User: The site is a largely helical surface where exposed leucines, an isoleucine and aromatic rings lie among aspartates and arginines. How can a minibinder cover the greasy parts while satisfying the charges? The target is a sordariomyceta protein annotated as Up-regulated during septation protein 1 domain-containing protein.

Target sequence: MSTDEIEVLRRQAMGQATQFGVLKSKDVDILSWELYSLDERCEYLRQTLRNLSSGRRNLQDRICMYLHSPRLAQFSHESLLKQEEALSELNMSIDDWIARQERAENRRTRVRQKLLEHIAATLMLDPRAGLRRRQSRKLHV

Starting binder: MIEELKELLAFIEAKEAILKEAKEKIEAVSGGGSKSLKDLAAEIDDWSRELAEEKKEVEKELKEEEEEEAK

Backbone model:
């Protein structure tokens, strides 16, 4: 089994991969960099949502404390209304960030799937499928 | 049968080389830092391990056939 014979078969496998629509090497590089970038973006979105949710909880607690205060009559209705308006704006912002996170996570899943399909397609290149059957029959003899 | 086993061995080695190249490209992107890229590299390692097991079986069969023919 010579180095030249191995190299010929390697070139044949690479040619078959290209012929059957497997990703090219350049496309693998592009998608790999995109996947790296998406991992960073998804972590950033997760952390941002965690921080926004904590802030929402704190604002809700403050509003609740105002409403249960024995000195409620001393507080401005305008101040309470401003806090409710801030809570509404925060809820809208959280919804927007959730949508951003869903889009980024969906793209990450698609990119990962494309890379896995490329590699699996390379492994499915087996022009000698009948060889395994002959090998199995010999073992049973 | 010896020639068919040698051809099968050459195809397994070609697949191993393709997986090695793919892993090198993926690891070059992140230096191994990205979770998704680490998971993908680990999947490639699993497939390479399966190929290595298949390679050992083919090599054993080839050695047995070559010893039988030498008689």
């Amino acid at each position: 089994m010579s180095t030249d014979e191995i190299e010929v078969l390697r070139r044949q496998a690479m040619g078959q991969a290209t012929q059957f629509g497997v990703l090219k090497s350049k496309d693998v590089d592009i998608l790999s960099w995109e996947l790296y970038s998406l991992d960073e973006r998804c972590e950033y979105l997760r952390q941002t949502l965690r921080n926004l949710s904590s802030g929402r909880r704190n604002l809700q607690d403050r509003i609740c404390m105002y409403l249960h205060s024995p000195r409620l009559a001393q507080f401005s209705h305008e101040s309470l209304l401003k806090q409710e308006e801030a809570l509404s704006e925060l809820n809208m912002s959280i919804d927007d960030w959730i949508a951003r996170q869903e889009r980024a996570e969906n793209r990450r899943t698609r990119v990962r799937q494309k890379l896995l399909e490329h590699i699996a397609a390379t492994l499915m290149l087996d022009p000698r499928a009948g060889l395994r059957r002959r090998q199995s029959r010999k073992l049973h003899v | 049968m010896i020639e068919e086993l040698k051809e099968l061995l050459a195809f397994i080695e070609a697949k191993e080389a393709i997986l090695k190249e793919a892993k090198e490209k993926i690891e070059a992107v992140s230096g191994g830092g990205s979770k998704s890229l680490k998971d993908l590299a680990a999947e490639i390692d699993d497939w390479s391990r399966e190929l290595a097991e298949e390679k050992k079986e083919v090599e054993k069969e080839l050695k047995e056939e070559e010893e039988e023919e030498a008689k």

Advisor: This binder, the initial baseline, offers two helices joined by a loop. Helix 1 runs from target M1 and L9 across to W33 and Y36, the loop meets target D39, and helix 2 covers target L115, L116 and I119. Every structure and binding effect here, however believable, is computed rather than measured.

User: Binder E24, in helix 1, has no steady contact with the target. Does E24A damage binding?

Advisor: It doesn't; predicted binding is stable. Alanine makes no lasting contact either, so the carboxylate seems dispensable.

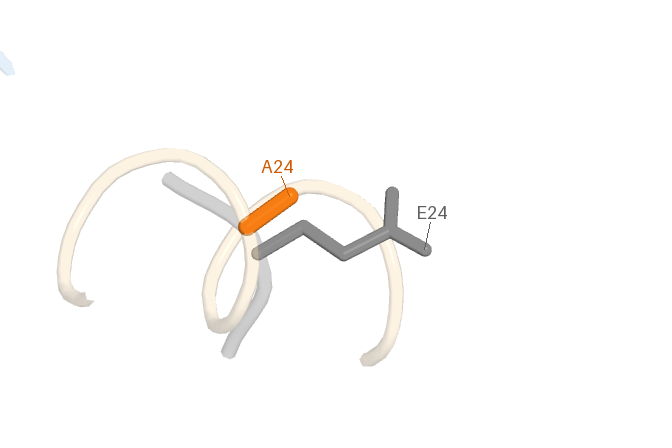
E24A, with the old side chain gray, the new one orange, and no target residue (blue in these close-ups) near enough to draw. Dashes in these pictures mark polar contacts in a single prediction; only those that persist from model to model count as bonds in the text.

User: Binder E65, in helix 2, is also free of the target. Would E65D be preferred over the baseline?

Advisor: No; neither is predicted to bind better. Aspartate keeps the charge and stays unengaged. Elsewhere, binder K6 meets target M1, and binder E21 loses its salt bridge to target R10.

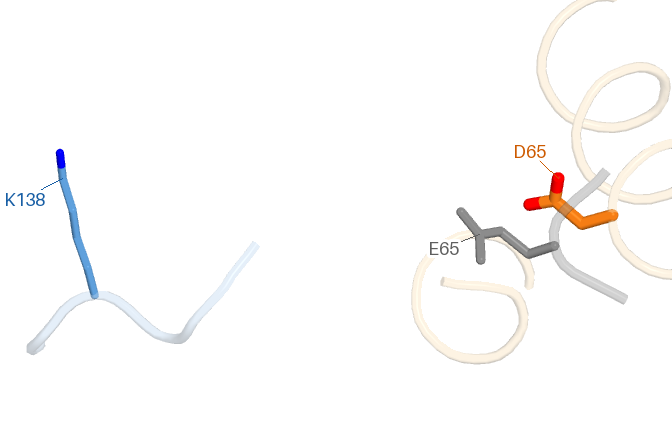
E65D with target K138.

User: Is E4Y favourable or unfavourable? Binder E4, early in helix 1, has no regular partner.

Advisor: Neither; it looks neutral in the prediction. The ring rests against target R132, but contacts around target R10 are lost, so the new touch may just be part of an even exchange.

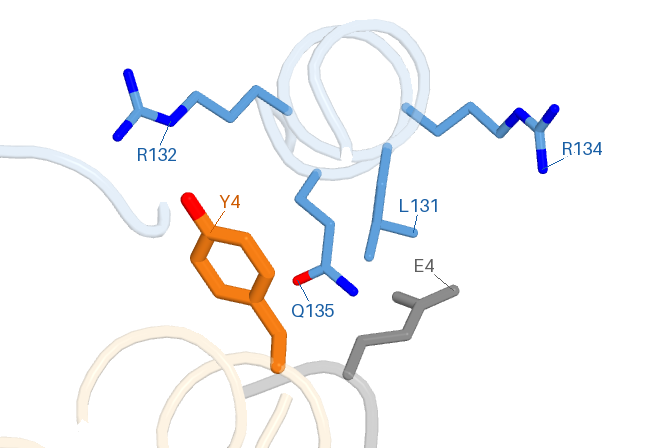
E4Y with target L131, R132, R134 and Q135.

User: Binder E21, in helix 1, forms that salt bridge with target R10. Does E21I hurt?

Advisor: It doesn't; modelled binding holds. Isoleucine finds no partner, and binder A14 and I18 lose contact with target R10 and M14, respectively. The bridge apparently contributes little, as is common for exposed ion pairs competing with water.

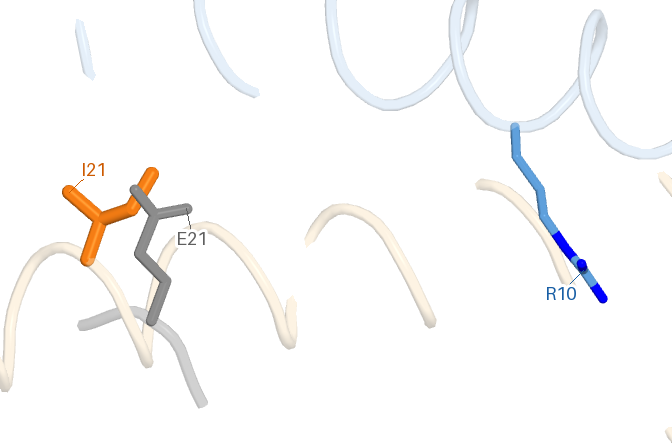
E21I with target R10.

User: Would L8V+F11V+E65A beat the baseline? In helix 1, binder F11 lies against target P127, while L8, like E65, has no steady contact.

Advisor: No; the two are predicted to bind about equally. V11 retains target P127, V8 reaches P127, R128 and L131, and A65 stays free. Other helix 1 contacts come and go. The valines may together cover for the missing ring.

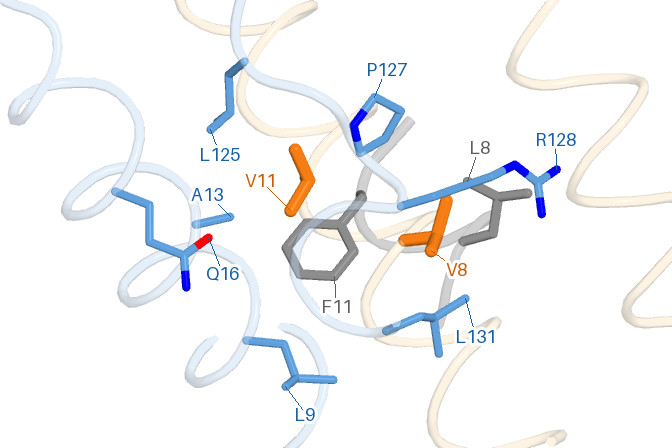
F11V and L8V with target residues including L9, P127, R128 and L131.

User: How does E21W+L37Q+L40Y fare? Binder E21 pairs with target R10. In helix 2, L37 touches target S32, L35 and Y36, and L40 touches target L115, L116 and I119.

Advisor: It looks neutral for predicted binding. W21 lies on target S25 and V28, Q37 keeps only Y36, and Y40 keeps L115 and L116. The tryptophan's new surface might offset thinner packing along helix 2, but the individual effects cannot be separated.

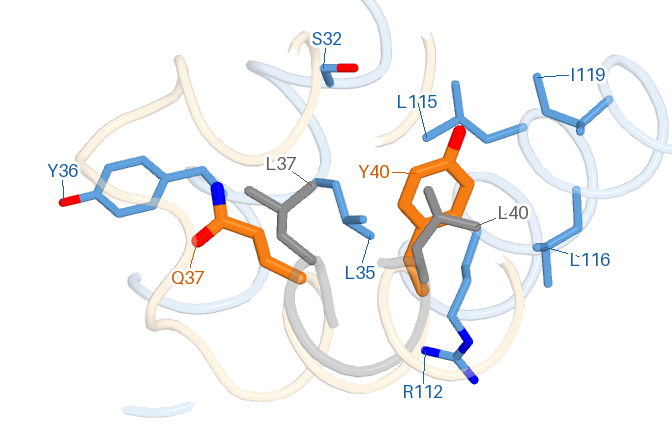
L40Y and L37Q with target residues including L35, Y36, L115 and L116.

User: Binder I26, in helix 1, only grazes target S32 and I119. Does I26K damage binding?

Advisor: It does; predicted binding suffers. The complex is too uncertain to read contacts from. A likely reason is that lysine brings a charge into greasy surroundings, where shedding its water is costly.

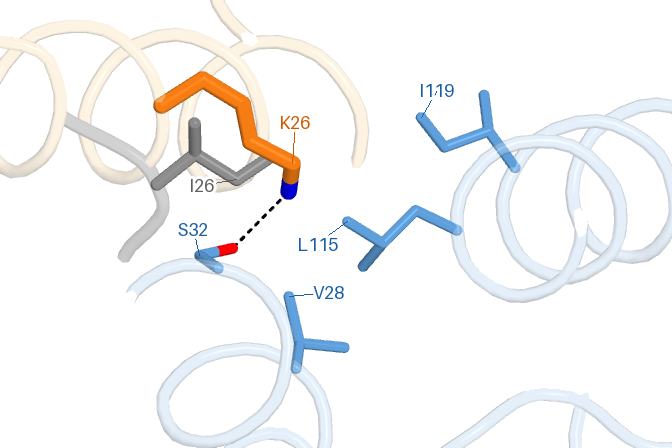
I26K with target V28, S32, L115 and I119.

User: Would L19A+V29A+L40Y be preferred? In helix 1, binder L19 touches target L123, and V29 touches target S32, W33 and Y36. L40 covers target L115, L116 and I119.

Advisor: No, the baseline is predicted to bind better, and the mutant has no reliable placement. Since L40Y is tolerated in another combination, suspicion falls on the nonpolar surface removed by the alanines, though no substitution is tested alone.

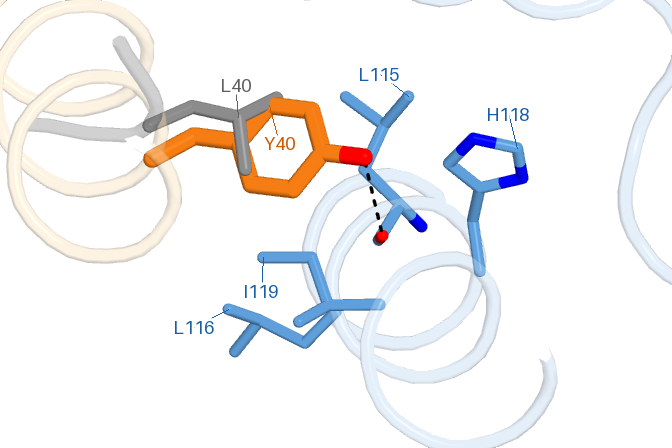
L40Y with target L115, L116, H118 and I119.

User: Is V29I+I44V+E67A favourable or unfavourable? Binder V29 meets target S32, W33 and Y36. In helix 2, I44 meets target I119, and E67 has no partner.

Advisor: Favourable in the prediction, and this mutant becomes the baseline. I29 and V44 keep the same partners, A67 stays free, and binder L19 loses target L123. Isoleucine may fit the aromatic patch more fully, but the contacts don't show which substitution earns the gain.

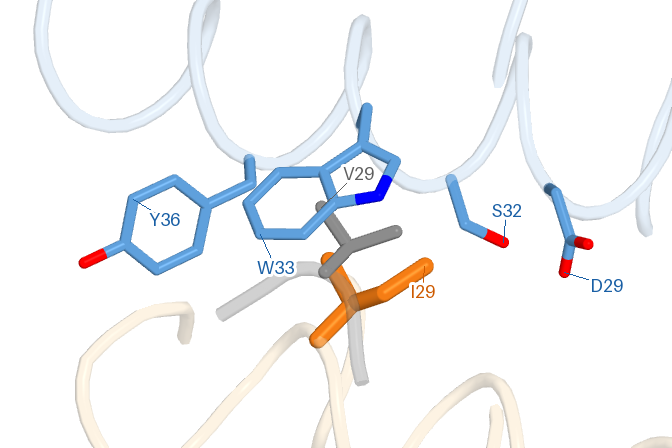
V29I with target D29, S32, W33 and Y36.

User: Binder A10, in helix 1, sits against target M1 and L9. Is A10E harmful?

Advisor: It is; modelled binding weakens. Glutamate makes no steady contact and the binder shifts, with its F11 and L51 leaving target A13 and L123, respectively. A longer, charged side chain probably suits this nonpolar spot poorly.

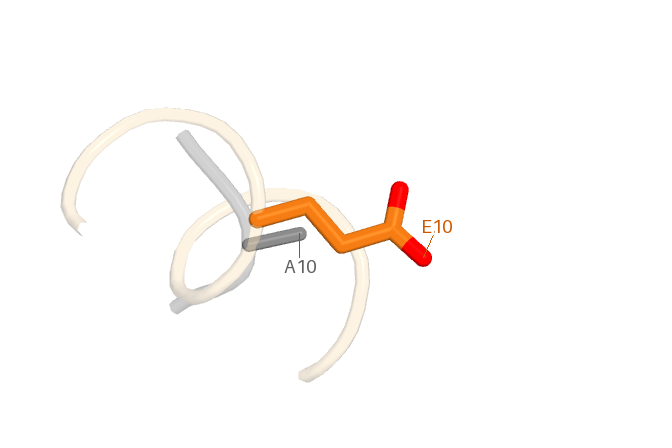
A10E, with the old binder laid onto the new pose and no target residue close enough to draw.

User: Would I26F engage the target better than the baseline, whose I26 just brushes target S32 and I119?

Advisor: Yes, it is predicted to bind better, and it is carried forward. The ring settles against target L115 and I119. Binder E21 and K25 gain hydrogen bonds to target S25, although binder W47 and L51 lose contacts. Taken with I26K, this suggests a hydrophobic space that a larger nonpolar group fills well.

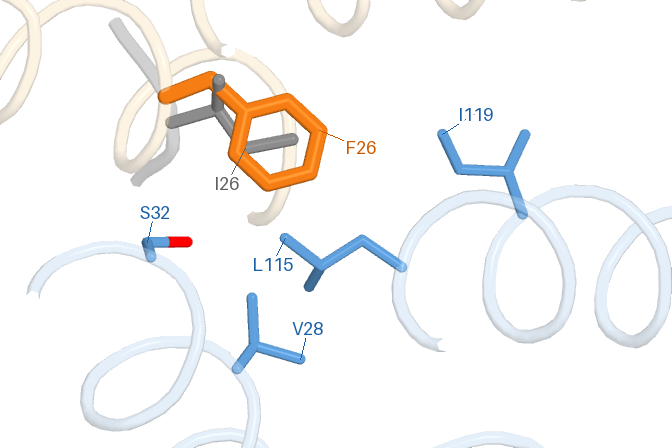
I26F with target V28, S32, L115 and I119.

User: Binder E7, in helix 1, makes no persistent contact. Does E7Q help or hinder?

Advisor: Neither; the predicted effect is neutral. Glutamine is unengaged too, and binder F11 and K15 lose their hold on target L125 without evident cost. The charge seems unnecessary.

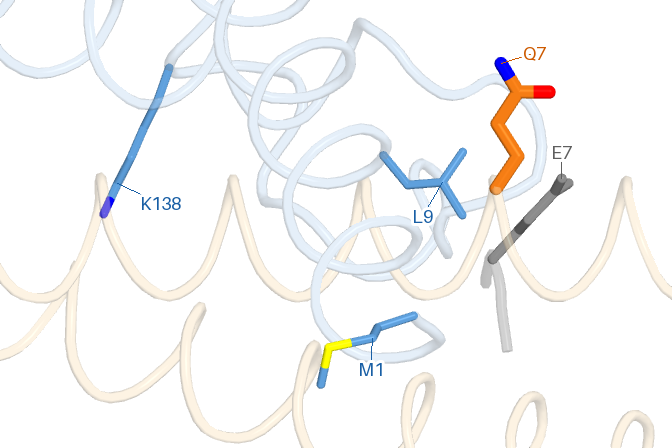
E7Q with target M1, L9 and K138.

User: In the current baseline, binder E4 forms a salt bridge with target R128. Does E4D damage binding?

Advisor: It doesn't; computed binding is steady. The shorter aspartate loses the bridge. With tyrosine also tolerated here, this peripheral position seems to matter little.

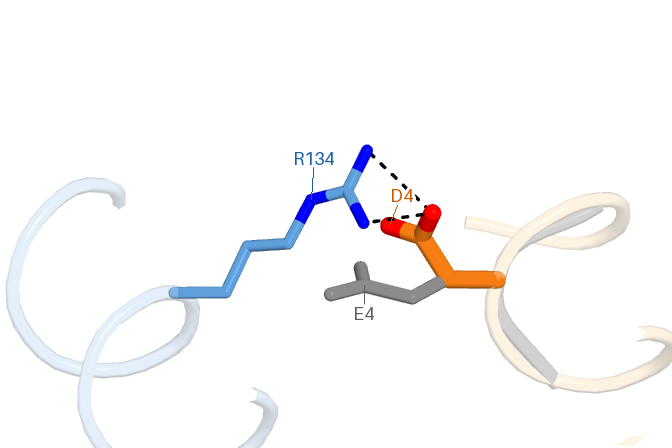
E4D with target R134, the old binder laid onto the new pose.

User: Would K25Y+F26V+L40F be preferred? Binder K25, in helix 1, hydrogen-bonds to target S25, lies along V28 and forms a salt bridge with D29. F26 contacts target L115 and I119, and L40 contacts target L115 and L116.

Advisor: No, the baseline is predicted to bind far better. No dependable arrangement emerges for the mutant. Losing the lysine's charge while shrinking the side chain at 26 could undermine the middle of the interface, and F40 may contribute, but the blame cannot be divided.

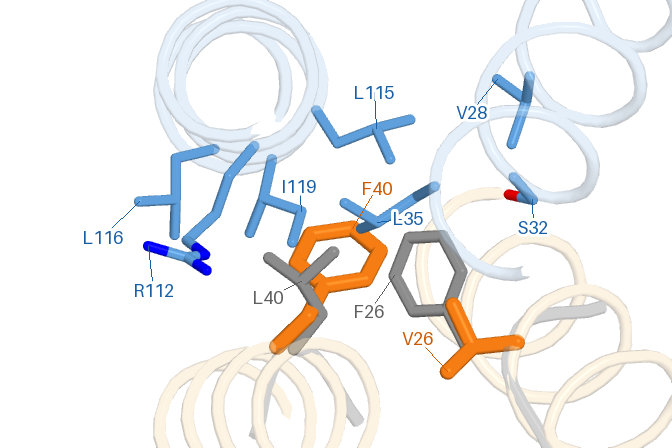
L40F and F26V laid onto the baseline's pose, with target residues including L115, L116 and I119.

User: Binder A10 now touches target L9. Is A10S favourable or unfavourable?

Advisor: Neither; it is modelled as neutral. Serine loses that contact and the binder shifts, bringing its E4 and L8 against target L131. Glutamate also loses contact and shifts the binder, so its penalty more likely reflects size or charge.

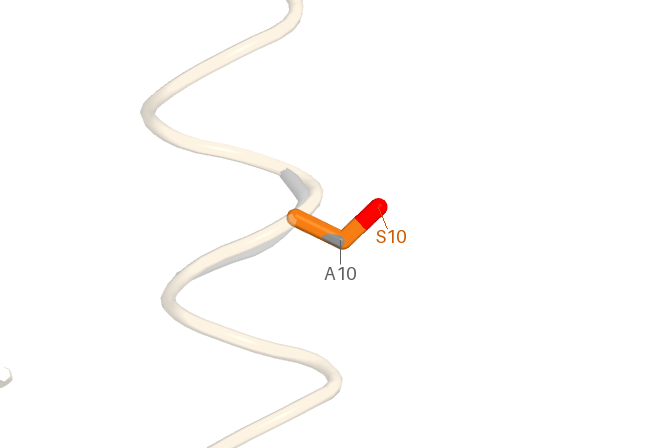
A10S, with the old binder laid onto the new pose and no target residue within drawing range.

User: Binder E3, at the start of helix 1, has no stable partner. Does E3D weaken binding?

Advisor: It doesn't; predicted binding stays level. Aspartate remains unengaged, as might be expected at an exposed helix end. Binder F26 loses target I119, and binder K25 its hydrogen bond to the backbone of target S25, with no clear penalty.

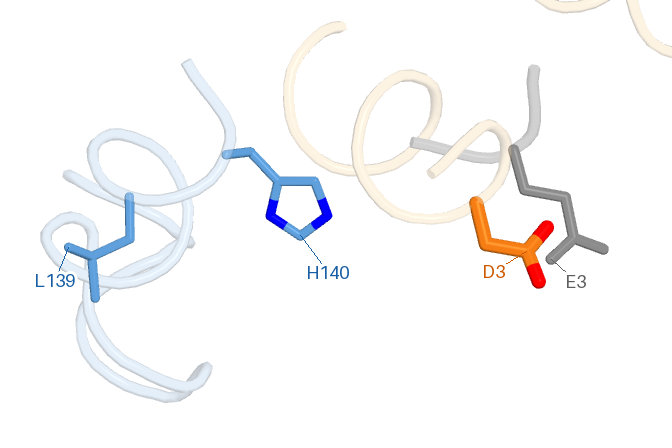
E3D with target L139 and H140.

User: Binder S30, near the end of helix 1, skims target Y36. Would S30L be preferred?

Advisor: No, the baseline is expected to bind far better. Leucine makes no steady contact, while the binder gains contacts elsewhere with target P127, S32 and L123, which doesn't explain the large drop. Perhaps the turn into the loop needs a small or polar residue.

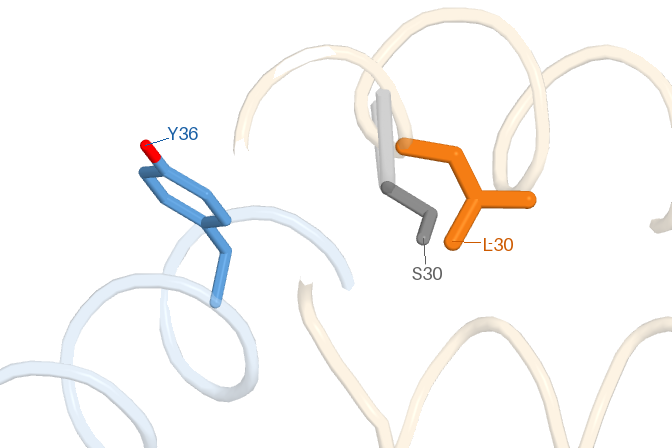
S30L with target Y36.

User: Binder A14, in helix 1, is only in glancing contact with target A13. Is A14L favourable or unfavourable?

Advisor: Strongly favourable in the prediction, making it the new baseline. Leucine rests against target A13, and binder L8 and F11 gain target P127 and Q12, respectively, though binder F26 loses target I119. The larger side chain probably fills a gap and seats this stretch of helix more snugly.

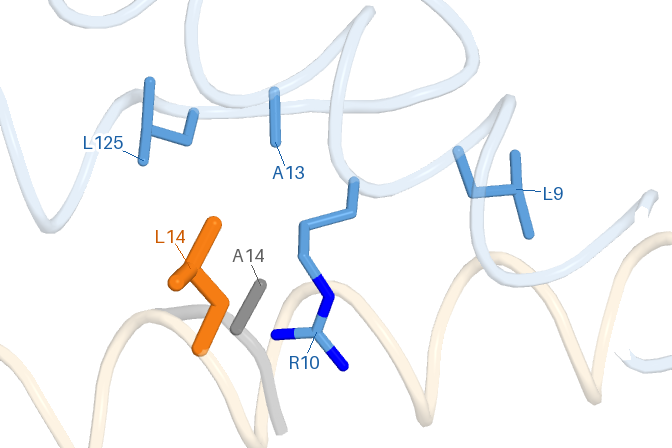
A14L with target L9, R10, A13 and L125.

User: Which design is best overall?

Advisor: The one carrying A14L+I26F+V29I+I44V+E67A. It is predicted to bind far better than the start, with a confidently modelled interface.

Final binder: MIEELKELLAFIELKEAILKEAKEKFEAISGGGSKSLKDLAAEVDDWSRELAEEKKEVEKELKEEEAEEAK

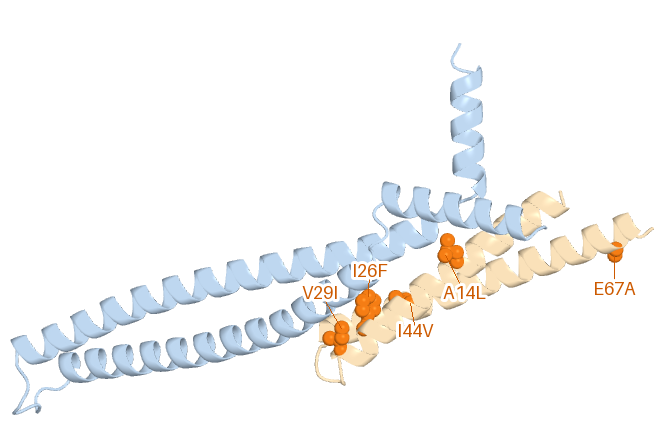
The whole final complex, with the target pale blue, the binder pale orange and side chains that differ from the start as orange spheres.

User: What does this target want from a binder?

Advisor: The predictions favor a well-filled nonpolar face. The clearest evidence is for leucine at binder position 14, against target A13, and phenylalanine at 26, against target L115. Isoleucine at 29, over target W33 and Y36, has support only as part of a combination. Binder F11, I18, L19, L37, L40, V44 and W47 extend that face in the final model, largely over target L35, Y36 and the stretch from L115 to P127.

Polar groups border it. Binder K15 hydrogen-bonds to the backbone of target L123 and L125, binder K25 engages target S25 and D29, and binder S34, K35 and S36 hydrogen-bond to target D39. These look worth keeping, though none is tested alone. Binder positions 3, 4, 7, 21, 24 and 65 tolerate the substitutions tried, even when a salt bridge goes.

The predictions favor a small, uncharged residue at binder position 10 and keeping serine at 30. They argue against lysine at 26, glutamate at 10, leucine at 30, and combinations that shrink central hydrophobic side chains such as those at 19, 26 and 29 without adding comparable packing nearby.